How does a small helical binder grip a surface where glycines and alanines offer little side chain to hold, and nonpolar patches lie among charged groups and exposed loop backbone? That is the problem at this site on a response regulator receiver protein from Desulfovibrionaceae.

Target sequence: MHILTVTSRPAAFTEFLAALAEDGVETALAQTAGAALDRVKNEPPTLVLVDQGLADAEAFGLVARLMRTNAAVHTAVVSDLSPEDFHEAGEGLGILAAIPPHPSATDARALLGTLRLLGC

Starting minibinder, 69 residues: SRAIRKNLKRFILKFVAKEKGKEMSEKELRRALKEKWRELDKMSEEELRAELMAAAKDGDYEVYRPFLQ

Predicted starting complex, target first:
């Protein structure tokens, strides 16, 4: 299982990524949308986690581009929106999960649980 | 169930984005996916399974196999 995290603030993900690695997940980072798209084309991950605040793309716009690039890749989005607002903003994008802005080890294990239910 | 229907819709949208989105701008793609989601939201689980089977005919079944059995 391979998870790509796309964020300009990697320090916020230290605990989250450590928990993924403890469960044997291969993790990688990209700091821009352009780098993430190149990575997906060359070495498609199981899931791309898209953070807010990227210099070269709006998060939900990047999700749409990822769907077009590879239909097998899942997505999650870092957000502090209410469930209703998140649903509206992400409508039609097939986003697997919303992840809080300072995600914990518990958040990482919940995401893995969801992926494993999908057969990953 | 509700969770199964949500996952079926998600997988269908991923194929729509891959197959139909290649010639669209990002704005056009997001609008098309939103319209498709609303269409799928009106379908029963049985209708969604048929839609996924049709959409995945030439696609990668491994991602969707748990929902096709």
């Amino acid at each position: 299982m391979h998870i790509l995290t796309v964020t300009s603030r990697p320090a916020a993900f230290t605990e989250f990524l450590a928990a993924l690695a403890e469960d044997g997940v291969e993790t990688a980072l990209a700091q821009t949308a352009g780098a993430a798209l190149d990575r997906v084309k060359n070495e498609p991950p199981t899931l791309v986690l898209v953070d807010q605040g990227l210099a070269d793309a709006e998060a939900f716009g990047l999700v749409a581009r990822l769907m077009r690039t590879n239909a097998a890749v899942h997505t999650a989005v870092v957000s502090d929106l209410s469930p209703e607002d998140f649903h509206e903003a992400g409508e039609g994008l097939g986003i697997l999960a919303a992840i809080p802005p300072h995600p914990s080890a518990t958040d990482a294990r919940a995401l893995l649980g969801t992926l494993r239910l999908l057969g990953c | 169930s509700r969770a199964i229907r949500k996952n079926l819709k998600r997988f269908i949208l991923k194929f729509v984005a891959k197959e139909k989105g290649k010639e669209m701008s990002e704005k056009e793609l997001r609008r098309a996916l939103k319209e498709k989601w609303r269409e799928l939201d009106k379908m029963s689980e049985e209708e969604l399974r048929a839609e996924l089977m049709a959409a995945a005919k030439d696609g990668d079944y491994e991602v969707y196999r748990p929902f096709l059995q």

Every structure here is computed, and every verdict on binding is a prediction from the modelled interface, not a measurement. Each step changes the binder and is compared with the baseline, the best design so far.

## Step 1: R10G+P66I

Binder Arg10, in helix 1, rests on target Gly94 and Leu96, while binder Pro66, in helix 4, grazes target Leu118. What does R10G+P66I do?

It is predicted to weaken binding. The binder cannot be placed reliably, so its new contacts are unknown. Glycine may cost both packing and helix stability, but either change could be responsible.

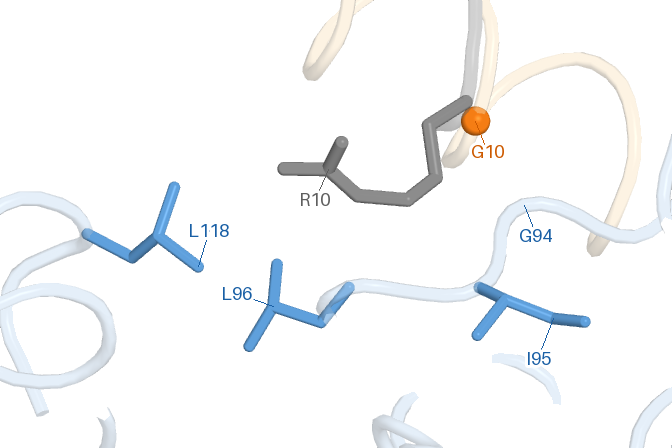
R10G beside target Gly94 and Leu96, with the old side chain gray, the new one orange and target residues blue. Throughout, dashed lines are the polar contacts of just the one model drawn; the text goes by what most predictions agree on, which may be fewer bonds.

## Step 2: K18N

Binder Lys18, in helix 1, lies against target Ala71. How does the shorter, neutral side chain of K18N fare?

It ranks better and joins the baseline. Asn18 keeps the Ala71 contact and adds a hydrogen bond to the backbone of target Arg68. A short amide seems well sized to reach this backbone near the end of a target helix.

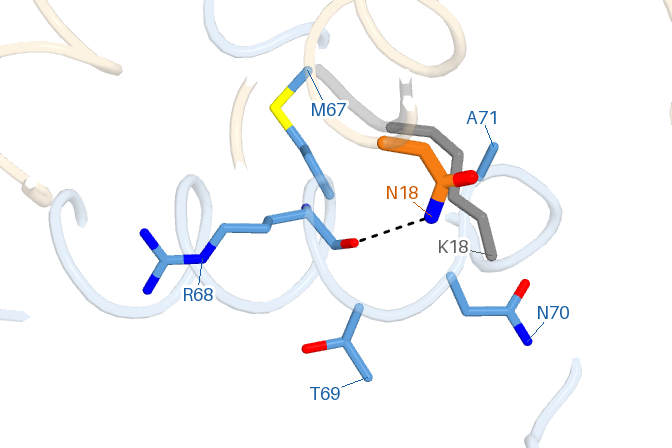
K18N beside target Arg68 and Ala71.

## Step 3: R30E+Y64A

In helix 2, binder Arg30 forms a salt bridge with target Glu58 and lies across Phe60, Gly61 and Ala64. Binder Tyr64, in helix 4, skims target Ala71, Ala72 and His74. What follows from R30E+Y64A?

The result is a poorer predicted binder. Glu30 loses the bridge and keeps only glancing contacts, and Ala64 of the binder has no lasting partner. Binder Arg10 gains a hydrogen bond to target His74, but binder Leu33 leaves target Gly92. Reversing the charge near Glu58 is a plausible cause, though the lost tyrosine may contribute.

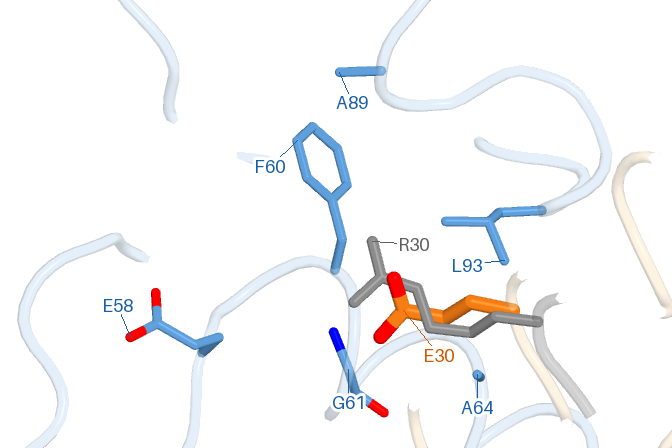
R30E near target Glu58, Phe60, Gly61 and Ala64.

## Step 4: E26P

Binder Glu26, early in helix 2, sits against target Gly61 and Arg65. Does E26P suit this spot?

The change is expected to reduce affinity sharply. Pro26 makes no consistent contact, and binder Arg30 leaves target Gly61, although it gains a hydrogen bond to the target's Ala89 backbone. The proline ring probably lacks the necessary reach and may shift the start of the helix.

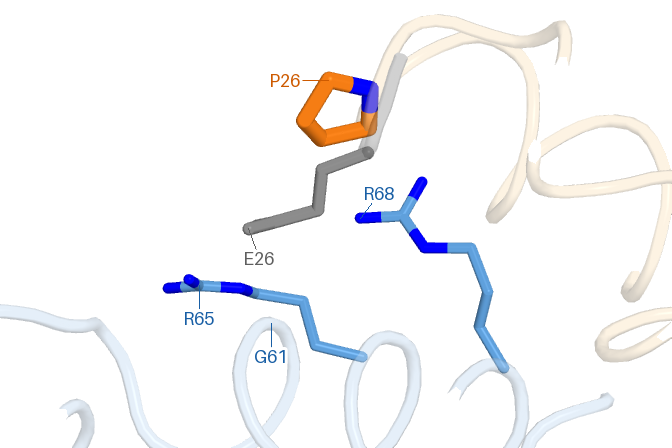
E26P near target Gly61, Arg65 and Arg68.

## Step 5: F11Y+P66R

Binder Phe11, in helix 1, leans on target His74, while binder Pro66 has no stable partner in this baseline. What comes of F11Y+P66R?

The pair is predicted to strengthen binding, and both changes carry forward. Tyr11 still meets His74. Arg66 lies against target Leu118 and hydrogen bonds to the backbone of Leu117 and Leu118, while binder Arg10 slips off target Leu96. Arginine's long reach to the target's tail may explain the gain, but neither change is tested alone.

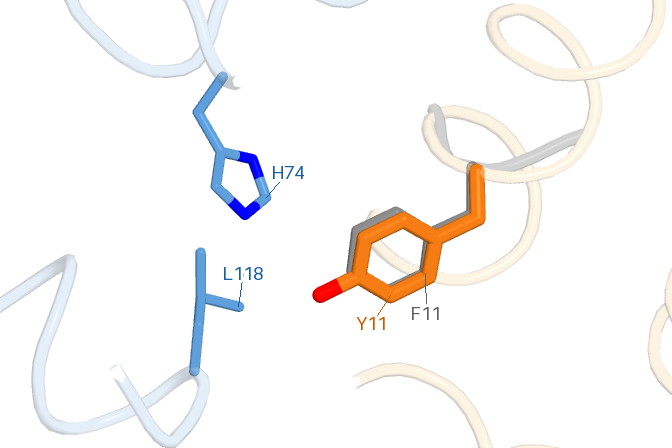
F11Y beside target His74 and Leu118.

## Step 6: R30M+R66A

Binder Arg30 pairs with target Glu58, and binder Arg66 holds the target's backbone at Leu117 and Leu118. What if R30M+R66A makes both nonpolar?

The design ranks worse. Met30 still covers target Phe60 and Gly61 but loses Glu58 and Ala64, and Ala66 lets go of the target. A new hydrogen bond from binder Arg10 to target His74 apparently cannot make up for the lost polar links.

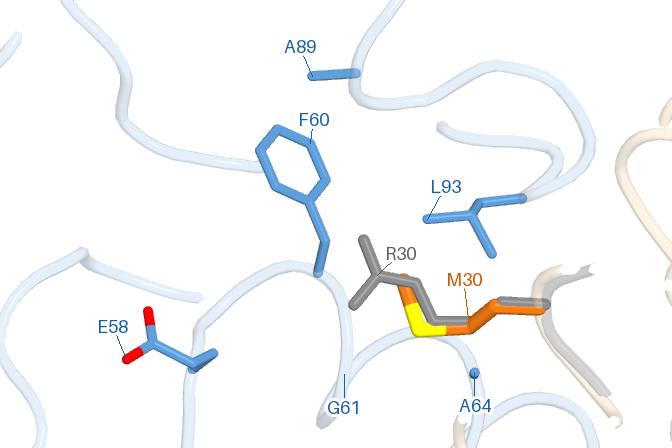
R30M near target Glu58, Phe60 and Gly61.

## Step 7: S25Y

Binder Ser25, in the loop before helix 2, only brushes target Arg68. How does S25Y affect the design?

It is predicted to impair binding severely. Tyr25 makes the same faint contact, and binder Arg30 loses its hold on target Gly61. The contacts do not explain so large an effect; serine may help cap and position helix 2.

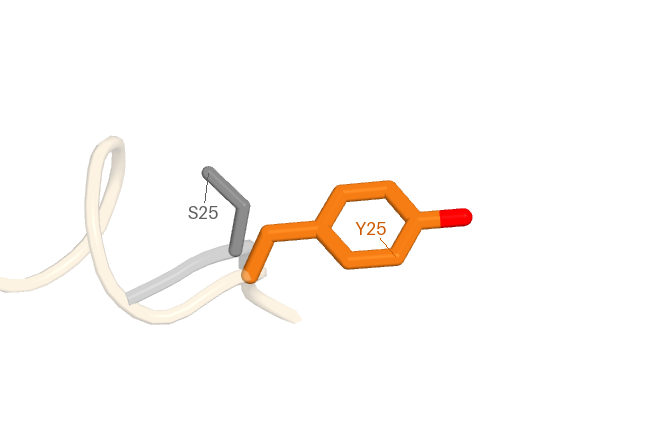
S25Y, with no target residue near enough to draw.

## Step 8: R10S

Binder Arg10 now rests only on target Gly94. What happens when R10S shortens it?

Predicted binding weakens. Ser10 scarcely reaches Gly94, and binder Lys14 loses its hydrogen bond to the target's Ala71 backbone. As with glycine earlier, a small residue may leave this part of helix 1 poorly supported.

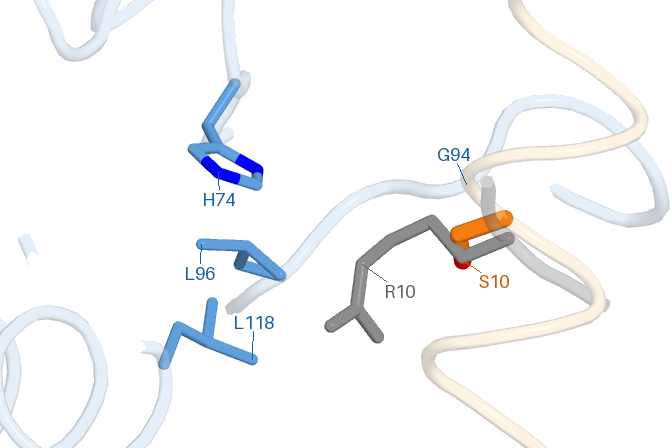
R10S near target His74, Gly94 and Leu96.

## Step 9: L33K+Y61K

Binder Leu33, in helix 2, nestles against target Met67 and Gly92, whereas binder Tyr61, in helix 4, has no regular target contact. Where does L33K+Y61K rank?

It ranks far worse, and no dependable model of the complex emerges. Placing a charge against Met67 is likely costly, although replacing Tyr61 could also disturb the binder's own fold.

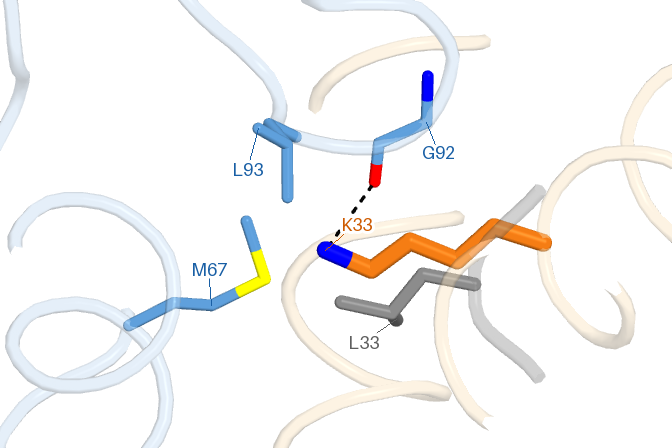
L33K near target Met67, Gly92 and Leu93.

## Step 10: A17T+N18G

In helix 1, binder Ala17 touches target Met67, and binder Asn18 engages target Ala71 and the Arg68 backbone. What is the effect of A17T+N18G?

The variant is a much poorer predicted binder, with an uncertain position on the target. Glycine removes the bonding amide and branched threonine may crowd Met67. Both could also loosen the helix, so their effects cannot be separated.

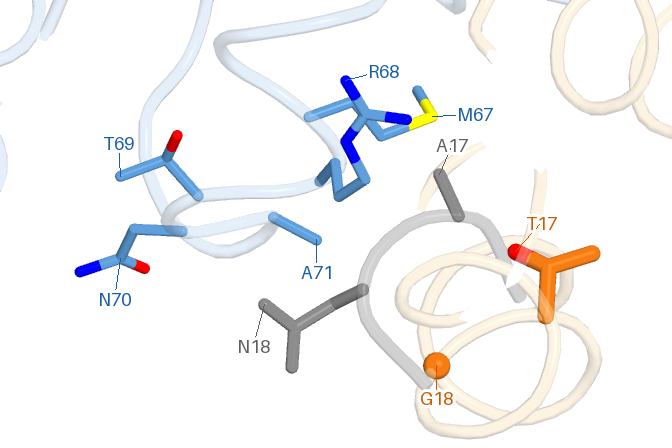
A17T+N18G near target Met67, Arg68 and Ala71.

## Step 11: R10S+R66V

Binder Arg10 contacts target Gly94, and binder Arg66 bonds to the backbone of target Leu117 and Leu118. How does R10S+R66V compare?

It is expected to reduce affinity. Ser10 now hydrogen bonds to the Gly94 backbone, but Val66 finds no steady partner, and binder Lys14 again loses its bond to target Ala71. R10S already ranks worse alone, so valine's share is unclear.

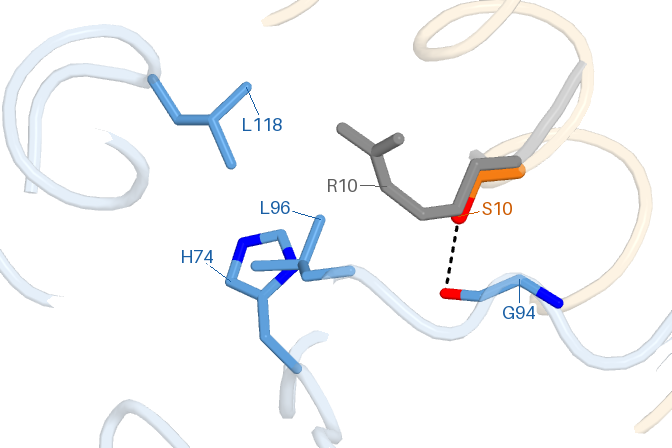
R10S among target His74, Gly94, Leu96 and Leu118.

## Step 12: Y11M+E26R

Binder Tyr11 meets target His74, and binder Glu26 lies along target Gly61 and Arg65. What does Y11M+E26R bring?

It is predicted to weaken binding greatly, and the modelled arrangement is too uncertain to assign contacts. Arg26 might repel target Arg65, and methionine might fit His74 less well than a flat ring does.

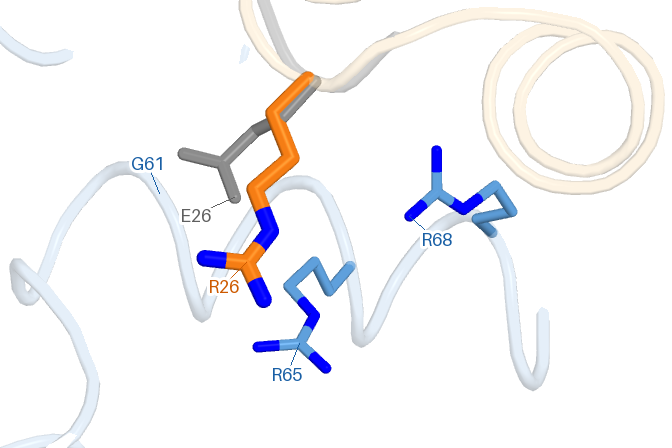
E26R, with the variant laid onto the earlier design's pose, near target Gly61, Arg65 and Arg68.

## Step 13: N18Q+G21D

Binder Asn18 bonds to the backbone of target Arg68, while binder Gly21, at the end of helix 1, bonds to that residue through its own backbone. How does this corner respond to N18Q+G21D?

The design ranks far worse. Both hydrogen bonds disappear: Gln18 keeps only its contact with target Ala71, and Asp21 just grazes Arg68. Glutamine may be too long, and aspartate may resist a backbone turn that glycine allows.

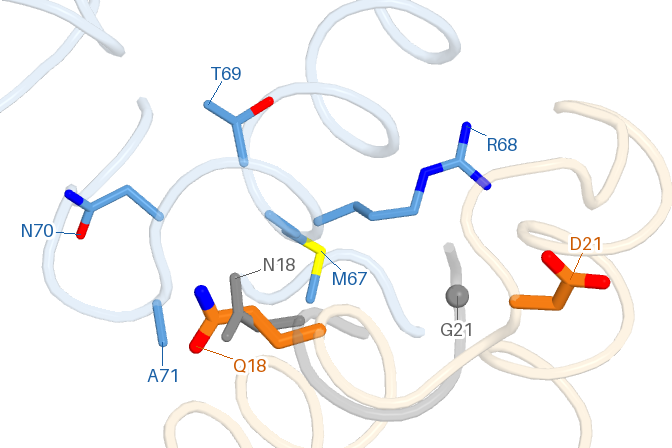
N18Q+G21D beside target Arg68 and Ala71.

## Step 14: R10M+W37K

Binder Arg10 touches target Gly94, and binder Trp37, in helix 2, covers target Glu91 and Gly92. What results from R10M+W37K?

The pair is expected to enhance affinity and enters the baseline. Met10 settles among target His74, Gly94, Leu96 and Leu118. Lys37 keeps tryptophan's partners, although binder Asp41 now sits near the like-charged Glu91. Flexible, uncharged methionine seems to suit its largely nonpolar patch, and lysine may complement Glu91, so the credit stays with the pair.

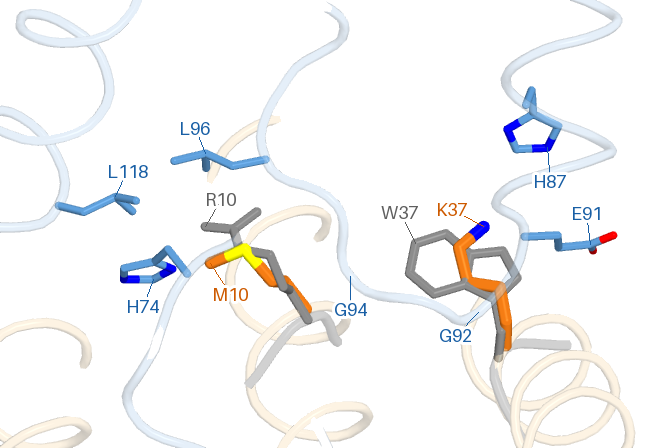
R10M+W37K with target His74, Glu91, Gly92, Leu96 and Leu118.

## Step 15: K37H

Binder Lys37 lies against target Glu91 and Gly92. Does K37H make a difference?

Predicted binding is about the same, so lysine stays. His37 keeps both contacts and hydrogen bonds to Glu91, while binder Arg66 gains a bond to the target's Leu118 backbone. Such bonds may merely replace ones made with water.

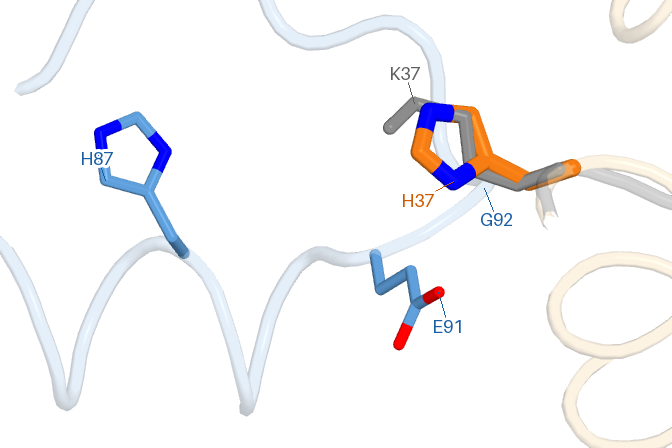
K37H beside target His87, Glu91 and Gly92.

## Step 16: E35A

Binder Glu35, in helix 2, has no persistent contact with the target. What does E35A do?

The ranking is essentially unchanged, and the baseline stands. Ala35 also stays clear of the target, which suggests that this position contributes little to the interface.

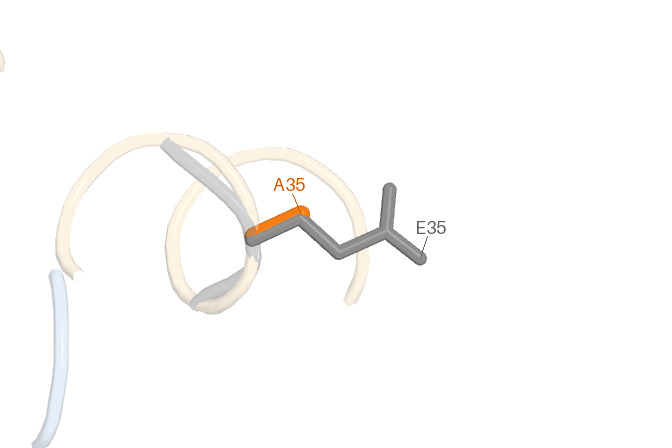
E35A, with no target residue close enough to show.

## What this target wants

The best design comes from step 14. It carries R10M+F11Y+K18N+W37K+P66R, ranks far better than the start and has a confidently predicted interface.

Final sequence: SRAIRKNLKMYILKFVANEKGKEMSEKELRRALKEKKRELDKMSEEELRAELMAAAKDGDYEVYRRFLQ

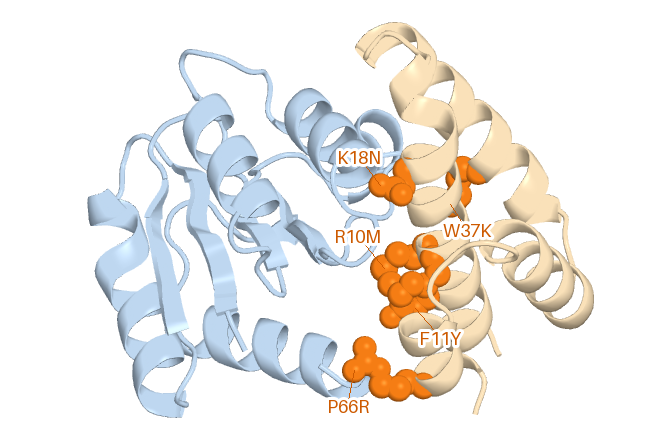
The final complex, with the target pale blue, the binder pale orange and side chains that differ from the start as orange spheres.

Along binder helix 1, the predictions favor a long nonpolar side chain at position 10 and an aromatic ring at 11, both against target His74. They also favor polar groups that reach target backbone: binder Lys14 to Ala71 and Val73, and binder Asn18 to Arg68, the only gain traced to a single change. From helix 4, binder Arg66 reaches the target's tail, bonding to the Gly119 backbone in the final model.

At target Met67, the favored binder residues are small Ala17 and nonpolar Leu33. The rest of helix 2 largely complements the target's charges, with binder Glu26 by target Arg65, binder Arg30 bridging to Glu58, and binder Lys34 and Arg38 bridging to Glu88 and Glu91. Binder position 37 accepts lysine or histidine, and 35 tolerates alanine.

The predictions disfavor a small residue at binder position 10, tyrosine at 25 and proline at 26. Less directly, because the evidence comes from paired changes, they argue against a charge at 33, reversed charges at 26 or 30, and giving up Ala17, Asn18, Gly21 or the arginines at 30 and 66.